A leucine on a helix, with small alanine and glycine residues nearby, lies at the heart of this site, and a pair of strands bearing tryptophan, arginine and lysine runs alongside. The target is a DUF4376 domain-containing protein from an unclassified Thioalkalivibrio.

Target sequence: MRKVTQAEIDEREKQKLIQRIARVRYEHETAGVTINGMQVATDRQSQALITGAFSSAKDAKETGEAWTIRWKSAGGWAELDADQMIDLGRAVRMHVQACFDREKELAEAVEAGSFTESMLDDGWPE

Starting sequence of the 64-residue minibinder: DLAEEFAYQFRQFYRELGPKEAQKVFQEFMDKADELSDDDEDEFMEEFMAMIEEYREKKRKKKQ

Backbone model:
């Protein structure tokens, strides 16, 4: 077993920070989001369902077909029309994108040597 | 990515069935997904694909 160099130790610590940032991003990504007063789950399965419903609603708008869906929220089931589902899907996509944008900023700070622990507490969407 | 895989599969199924039938199946799956484990992505996709295949089989039998 070879001796670990100081450069390898420094790189290992950097990768631990990057992995920790990814875990915090995942927590924010999947914590849910409030959109127009509706609490929307954003776990990975919910994101998948939202993406599917978004696609269906967009297709219905393009063809002019009537479209509604029952959607589960914290207060129970709500009926959404196509425009509401499209707005919901866009807002969730923006939430997820904002989480990944913040993760990238923090990872860049780690690479630049300017990362501080308190940065993990700020800059996340909602 | 689960969302990309699900959306791709649902879109292919949507093109196969048309909007009314595809939306009905999607609503049925969303109701069933509420019963699935929140953190088992493989189970989620397996149940969706099984529901799709069940619908395809029913359609084949009705045509006969």
């Amino acid at each position: 077993m070879r001796k670990v160099t100081q450069a390898e130790i420094d790189e290992r610590e950097k990768q631990k920070l990057i992995q920790r940032i990814a875990r915090v991003r995942y927590e924010h990504e999947t914590a849910g989001v409030t959109i127009n007063g509706m609490q929307v789950a954003t776990d990975r399965q919910s994101q998948a369902l939202i993406t599917g419903a978004f696609s269906s609603a967009k297709d219905a708008k393009e063809t002019g077909e009537a479209w509604t869906i029952r959607w589960k929220s914290a207060g129970g089931w709500a009926e959404l029309d196509a425009d509401q589902m499209i707005d919901l899907g866009r807002a969730v996509r923006m939430h997820v994108q904002a989480c990944f944008d913040r993760e990238k900023e923090l990872a860049e700070a780690v690479e630049a040597g300017s990362f501080t622990e308190s940065m993990l507490d700020d800059g996340w969407p909602e | 990515d689960l969302a990309e895989e699900f959306a791709y599969q649902f879109r292919q199924f949507y093109r196969e069935l048309g909007p009314k039938e595809a939306q009905k199946v999607f609503q049925e799956f969303m109701d069933k997904a509420d019963e699935l484990s929140d953190d088992d992505e493989d189970e989620f996709m397996e149940e969706f694909m099984a529901m799709i295949e069940e619908y395809r089989e029913k359609k084949r039998k009705k045509k006969q």

All structures and binding outcomes here are computational predictions, not experimental measurements. The binder has three helices, and all mutations are made in it. Each design is built on the current lead, initially the starting sequence, and compared with it.

What happens with L2Y/D40E? The calculation strongly disfavors it. In the lead, Leu2 of the first helix rests on the target's Arg44, Gln45 and Ala48, while loop residue Asp40 hydrogen-bonds to target Gln45 through its backbone. Both side chains grow and may crowd this end of the site, but the mutant has no reliable placement to inspect.

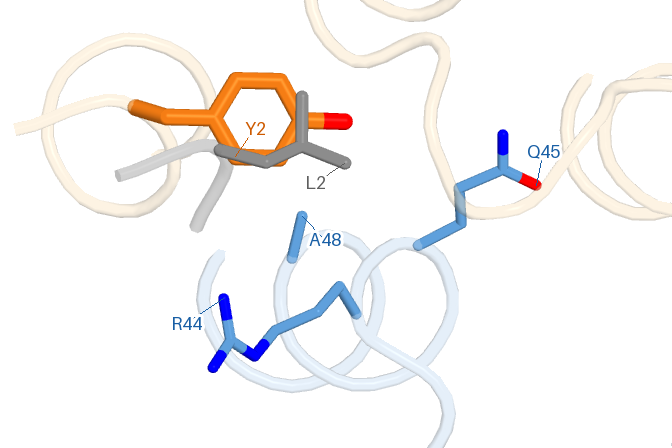
L2Y beside target Arg44, Gln45 and Ala48, with the old side chain gray, the new one orange and target residues blue. Throughout, dashed lines are the polar contacts of just the one model drawn; the discussion ignores those that don't recur across predictions.

How does F26L/D40F fare? It is predicted to diminish binding. Phe26, in the second helix, covers the target's Leu49, Gly52, Ala53 and Ile69. Leucine may fill that space less well, and a ring at position 40 may suit the loop poorly, though the binding mode is too uncertain to tell.

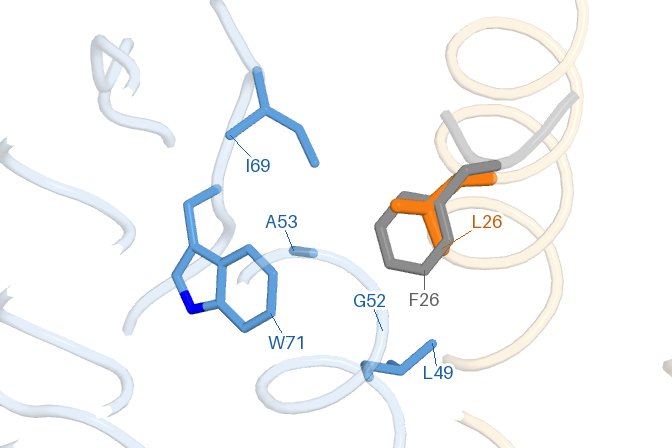
F26L with target Leu49, Gly52, Ala53, Ile69 and Trp71.

And Y14Q/M30I? This pair is predicted to be beneficial and becomes the current lead. Tyr14 lay against the target's Ser56 and Asp59, which Gln14 only grazes. Ile30 keeps methionine's contacts with target Ile69 and Trp71, and trades Leu49 for Trp77. A branched hydrophobic side chain plausibly suits these strands, though either mutation could be responsible. Elsewhere, binder Phe6, Ala7 and Pro19 lose packing.

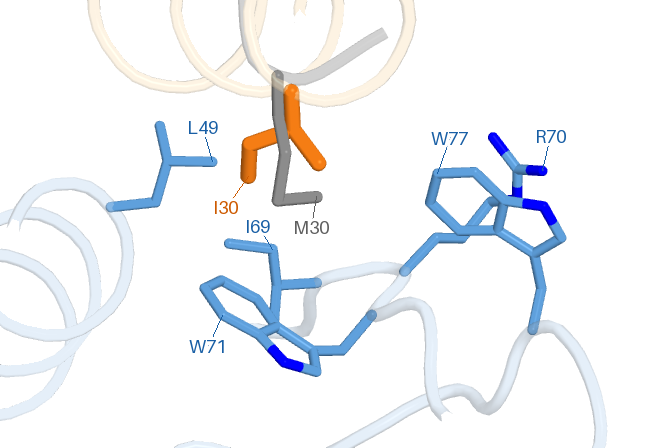
M30I with target Leu49, Ile69, Arg70, Trp71 and Trp77.

What does L2V/F44M do? It is predicted to be strongly deleterious, and no dependable complex emerges. Binder Leu2 and Phe44, the latter in the third helix, both pack on target Gln45 and Ala48, with Phe44 also reaching Leu49. A shorter side chain and a lost ring may leave this patch poorly covered.

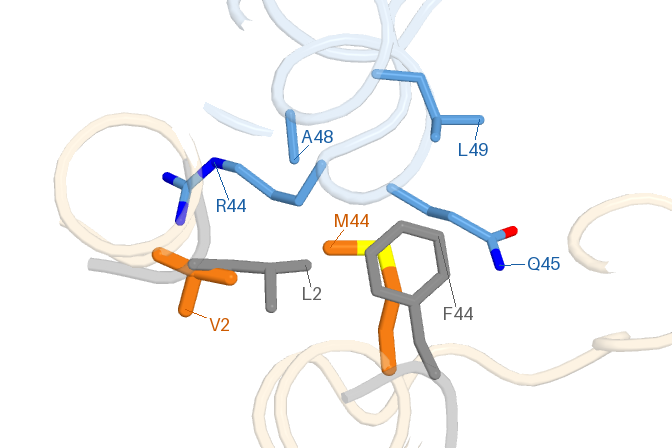
F44M and L2V with target Arg44, Gln45, Ala48 and Leu49.

Where does F26Y/D31F/F44I take us? Predicted binding falls steeply. The design adds a hydroxyl at the hydrophobic Phe26 contact, removes the charge pairing Asp31 with target Arg70, and takes the ring from position 44. With no trustworthy pose, the blame cannot be divided.

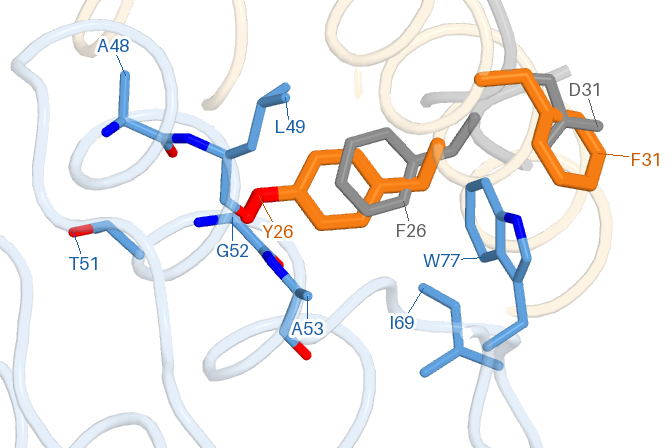
F26Y and D31F with target Ala48, Leu49, Thr51, Gly52, Ala53, Ile69 and Trp77.

What about F26Y/F44Y? This too is heavily disfavored by the calculation, and its docking is uncertain. Both phenylalanines touch target Leu49 in the lead, and each gains only a hydroxyl. Burying a polar group without a partner is costly, which may apply at either position.

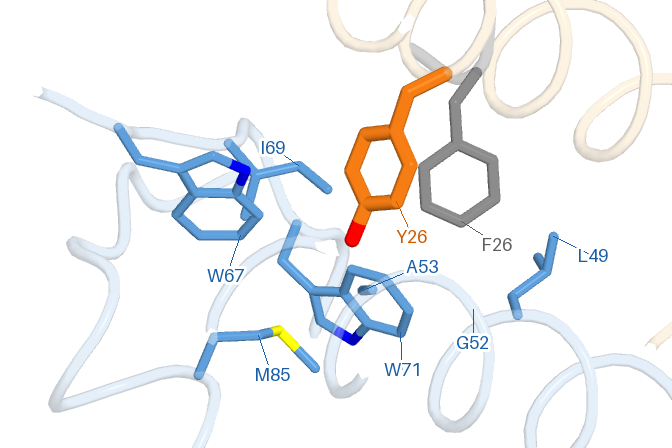
F26Y, laid onto the lead's pose, with target Leu49, Gly52, Ala53, Trp67, Ile69, Trp71 and Met85.

How does the calculation treat F26W/F29I? It disfavors the pair sharply and cannot place the binder with confidence. Phe26 and Phe29 sit a helical turn apart, both against target Leu49. Tryptophan may be too large for the first position, or isoleucine the wrong shape for the second.

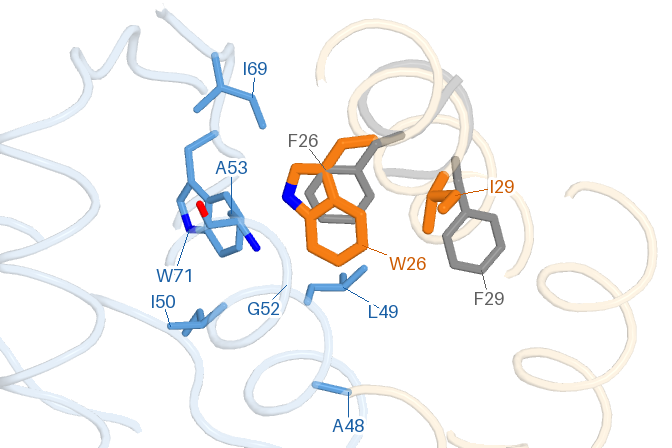
F26W and F29I with target Ala48, Leu49, Ile50, Gly52, Ala53, Ile69 and Trp71.

What follows from A3Y/Q14R/F26D? A large loss of binding is predicted. Tyr3 adds target Arg44 to alanine's Ala48 contact. Arg14, unlike the loosely touching glutamine, hydrogen-bonds to target Ser56 and the Gly52 backbone, and Asp26 also bonds to Ser56. But the Phe26 packing is gone, and binder Leu2 and Phe10 lose contacts. The new hydrogen bonds apparently cannot repay the lost hydrophobic burial.

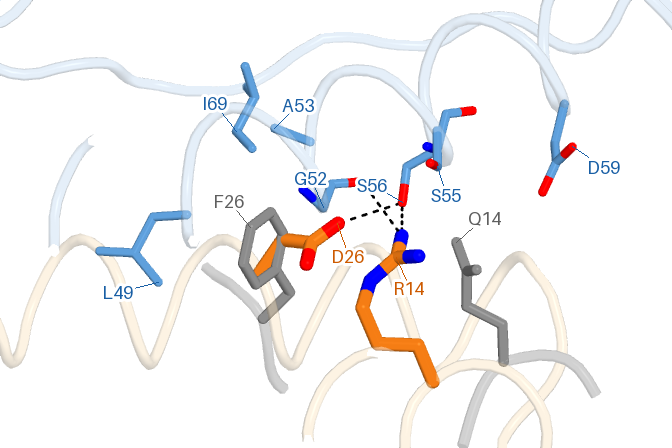
F26D and Q14R with target Leu49, Gly52, Ala53, Ser55, Ser56, Asp59 and Ile69.

What comes of K20I/D40L? The pair is predicted to be severely deleterious, leaving no clear binding mode. Lys20 only brushes target Glu65, and Asp40 bonds to target Gln45 through its backbone, so the contacts explain little. Aspartate may help shape the loop, which would fit glutamate, phenylalanine and leucine all appearing in disfavored designs.

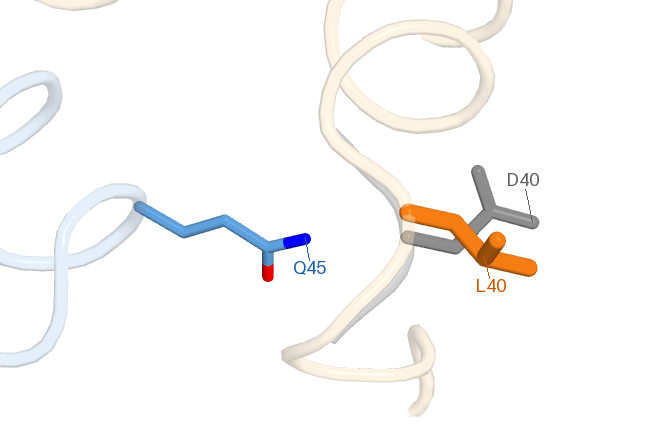
D40L beside target Gln45.

And if we make F6P/A7G? The calculation rates it far below the lead and settles on no convincing pose. Phe6 packs on target Ala48 and Leu49, while Ala7 hardly reaches Thr51. Besides removing the ring, proline and glycine both tend to destabilize helices, so the first helix itself may suffer.

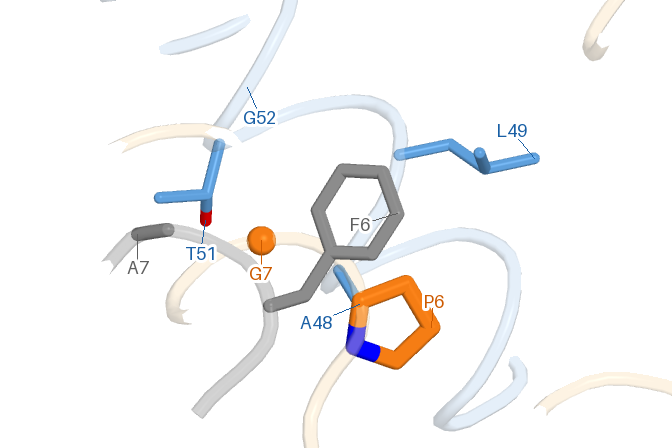
F6P and A7G with target Ala48, Leu49, Thr51 and Gly52.

What is the effect of D31E/A33K/D38P? It is predicted to boost binding and takes over as the current lead. Glu31 keeps the salt bridge to target Arg70 and also packs on Trp77. Where Ala33 scarcely met target Leu49, Lys33 lies along Gln45, Ser46 and Leu49, hydrogen-bonds to Ser46 and pairs with Asp43. Loop position 38 remains peripheral, and binder Gln14 gains a hydrogen bond to target Ser56. Lysine's long stem and charged tip seem well matched here, although its share is not isolated.

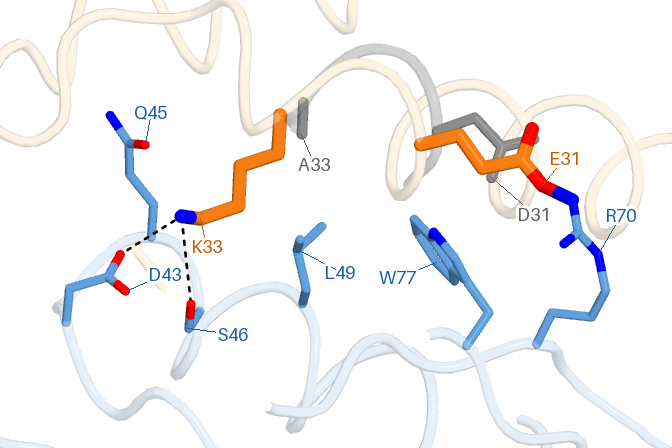
A33K and D31E with target Asp43, Gln45, Ser46, Leu49, Arg70 and Trp77.

Where does R11K/S37D/E41D land? It is predicted to be about neutral, so the lead stays. Lys11 retains arginine's salt bridge to target Asp59, and Asp37 retains serine's backbone bond to target Gln45. Asp41, whose predecessor just skimmed target Arg44, bonds to Gln45, as does the binder's Pro38 backbone, while Lys33 loses packing on target Ser46. These changes at the rim seem to add little overall.

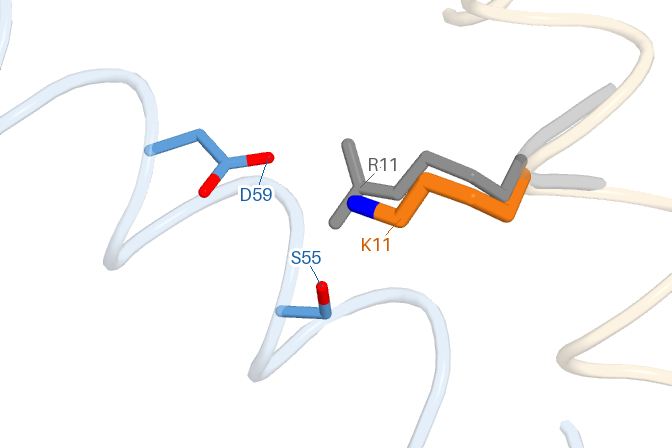
R11K with target Ser55 and Asp59.

What should we expect of R11Y/Q27G? It is strongly disfavored by the calculation. Tyr11 touches target Asp59 without arginine's salt bridge. Gln27 packed on target Arg70 and hydrogen-bonded to its backbone, whereas Gly27 merely grazes Trp77. Despite some gains elsewhere, binder Phe26 slips off Gly52, and Ile30 off Ile69 and Leu49, both of which it touches in the current lead. Glutamine may help hold the second helix in register.

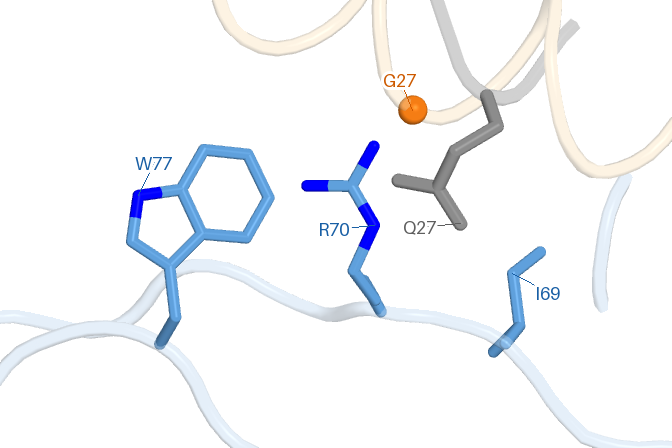
Q27G with target Ile69, Arg70 and Trp77.

How about F6I/E31K? Predicted binding drops greatly, and the pose is unresolved. Isoleucine replaces the ring lying on target Ala48 and Leu49, and lysine puts a positive charge where glutamate paired with target Arg70. Poorer packing and repulsion are both plausible causes.

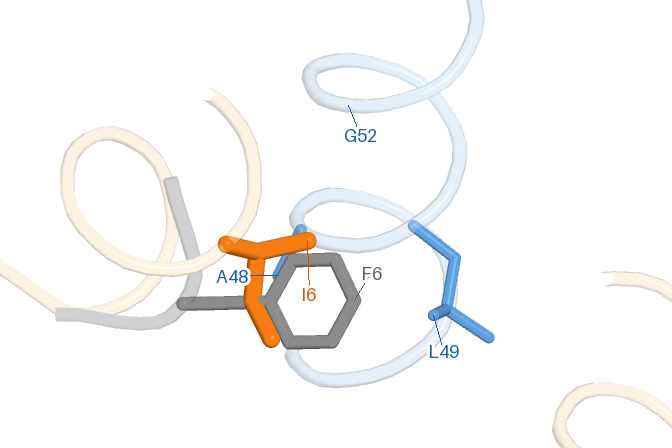
F6I with target Ala48, Leu49 and Gly52.

What does A7V/I30R/D34S bring? It is predicted to be highly deleterious. Val7 improves on alanine's faint contact with target Thr51. Arg30 bonds to the target's Arg70 backbone but gives up Trp77, carrying a charge in among Leu49, Ile69 and Trp71. Ser34 loses aspartate's salt bridge to target Lys72, and binder Gln27 and Glu31 lose packing. The weakened hold on the strands is the likely cost.

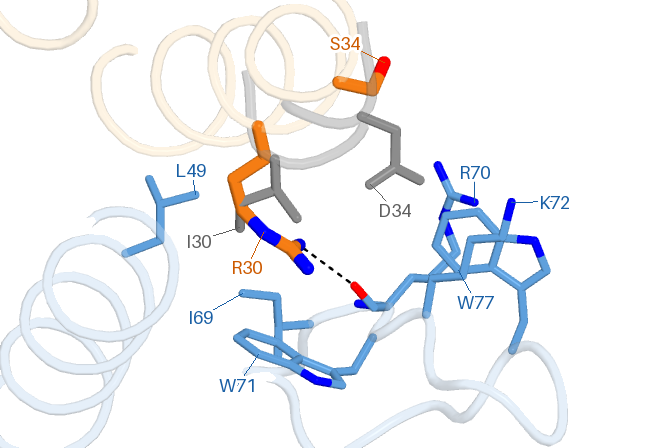
I30R and D34S with target Leu49, Ile69, Arg70, Trp71, Lys72 and Trp77.

What happens with Q27E/E31Q/D39T? The calculation disfavors it by a wide margin. The salt bridge to target Arg70 moves from position 31 to Glu27, which keeps its bond to the Arg70 backbone. Gln31 still touches target Trp77, and position 39 stays marginal. Hydrogen bonds appear elsewhere, but binder Phe26, Ile30 and Lys33 all lose packing, suggesting that the position of the negative charge matters.

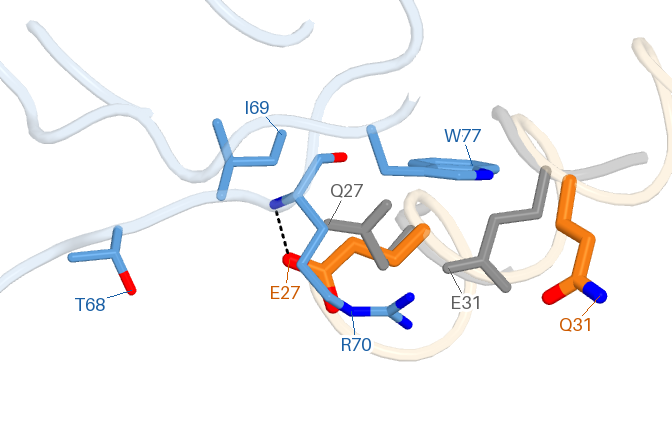
Q27E and E31Q with target Thr68, Ile69, Arg70 and Trp77.

And A7F/S37D? This pair is favored by the calculation and becomes the current lead. Phe7 spreads over target Thr51 and Ser55, where alanine hardly made contact. Asp37 preserves the backbone bond to target Gln45, and binder Lys33 loses packing on Ser46. Since S37D also appeared in a neutral design, the ring is the likelier contributor, though it is never tested alone.

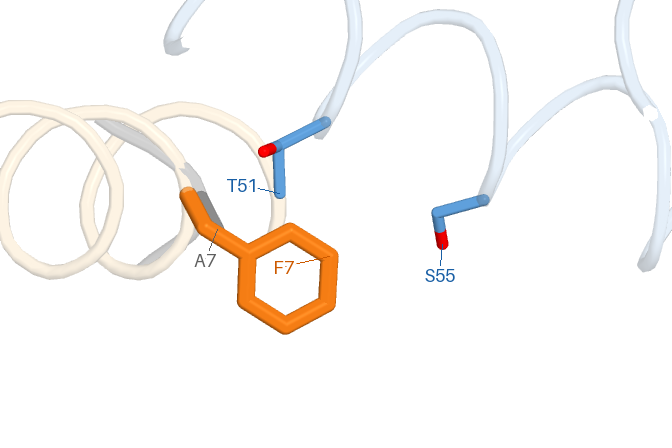
A7F with target Thr51 and Ser55.

That design is the best overall. It carries A7F/Y14Q/M30I/D31E/A33K/S37D/D38P, has a confidently modelled interface, and is predicted to bind far better than the start.

Final sequence: DLAEEFFYQFRQFQRELGPKEAQKVFQEFIEKKDELDPDDEDEFMEEFMAMIEEYREKKRKKKQ

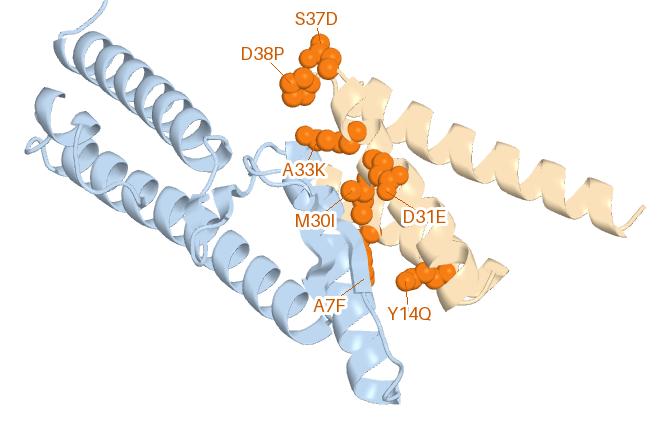
The final complex, with the target pale blue, the binder pale orange and the side chains that differ from the start as orange spheres.

So what does this target want from a binder? The predictions favor hydrophobic cover over its helix around Ala48, Leu49 and Gly52, supplied by binder Leu2 and phenylalanines at 6, 10, 26, 29 and 44, with Phe7 extending it to Thr51 and Ser55. Against the target's strands, they favor isoleucine at 30, glutamine at 27, and acidic residues at 31 and 34 facing Arg70 and Lys72. At the other edge, they favor a lysine at 33 reaching target Asp43 and a loop whose backbone bonds to Gln45, with Asp40 retained.

Because the mutations come in groups, the cautions are inferences. The predictions argue against replacing Phe6, Phe26 or Phe44, even with similar residues, against putting charge at 26 or 30, against removing the acids at 31 and 34, and against proline or glycine in the contacting helices. Extra hydrogen bonds do not appear to compensate for disturbed central packing.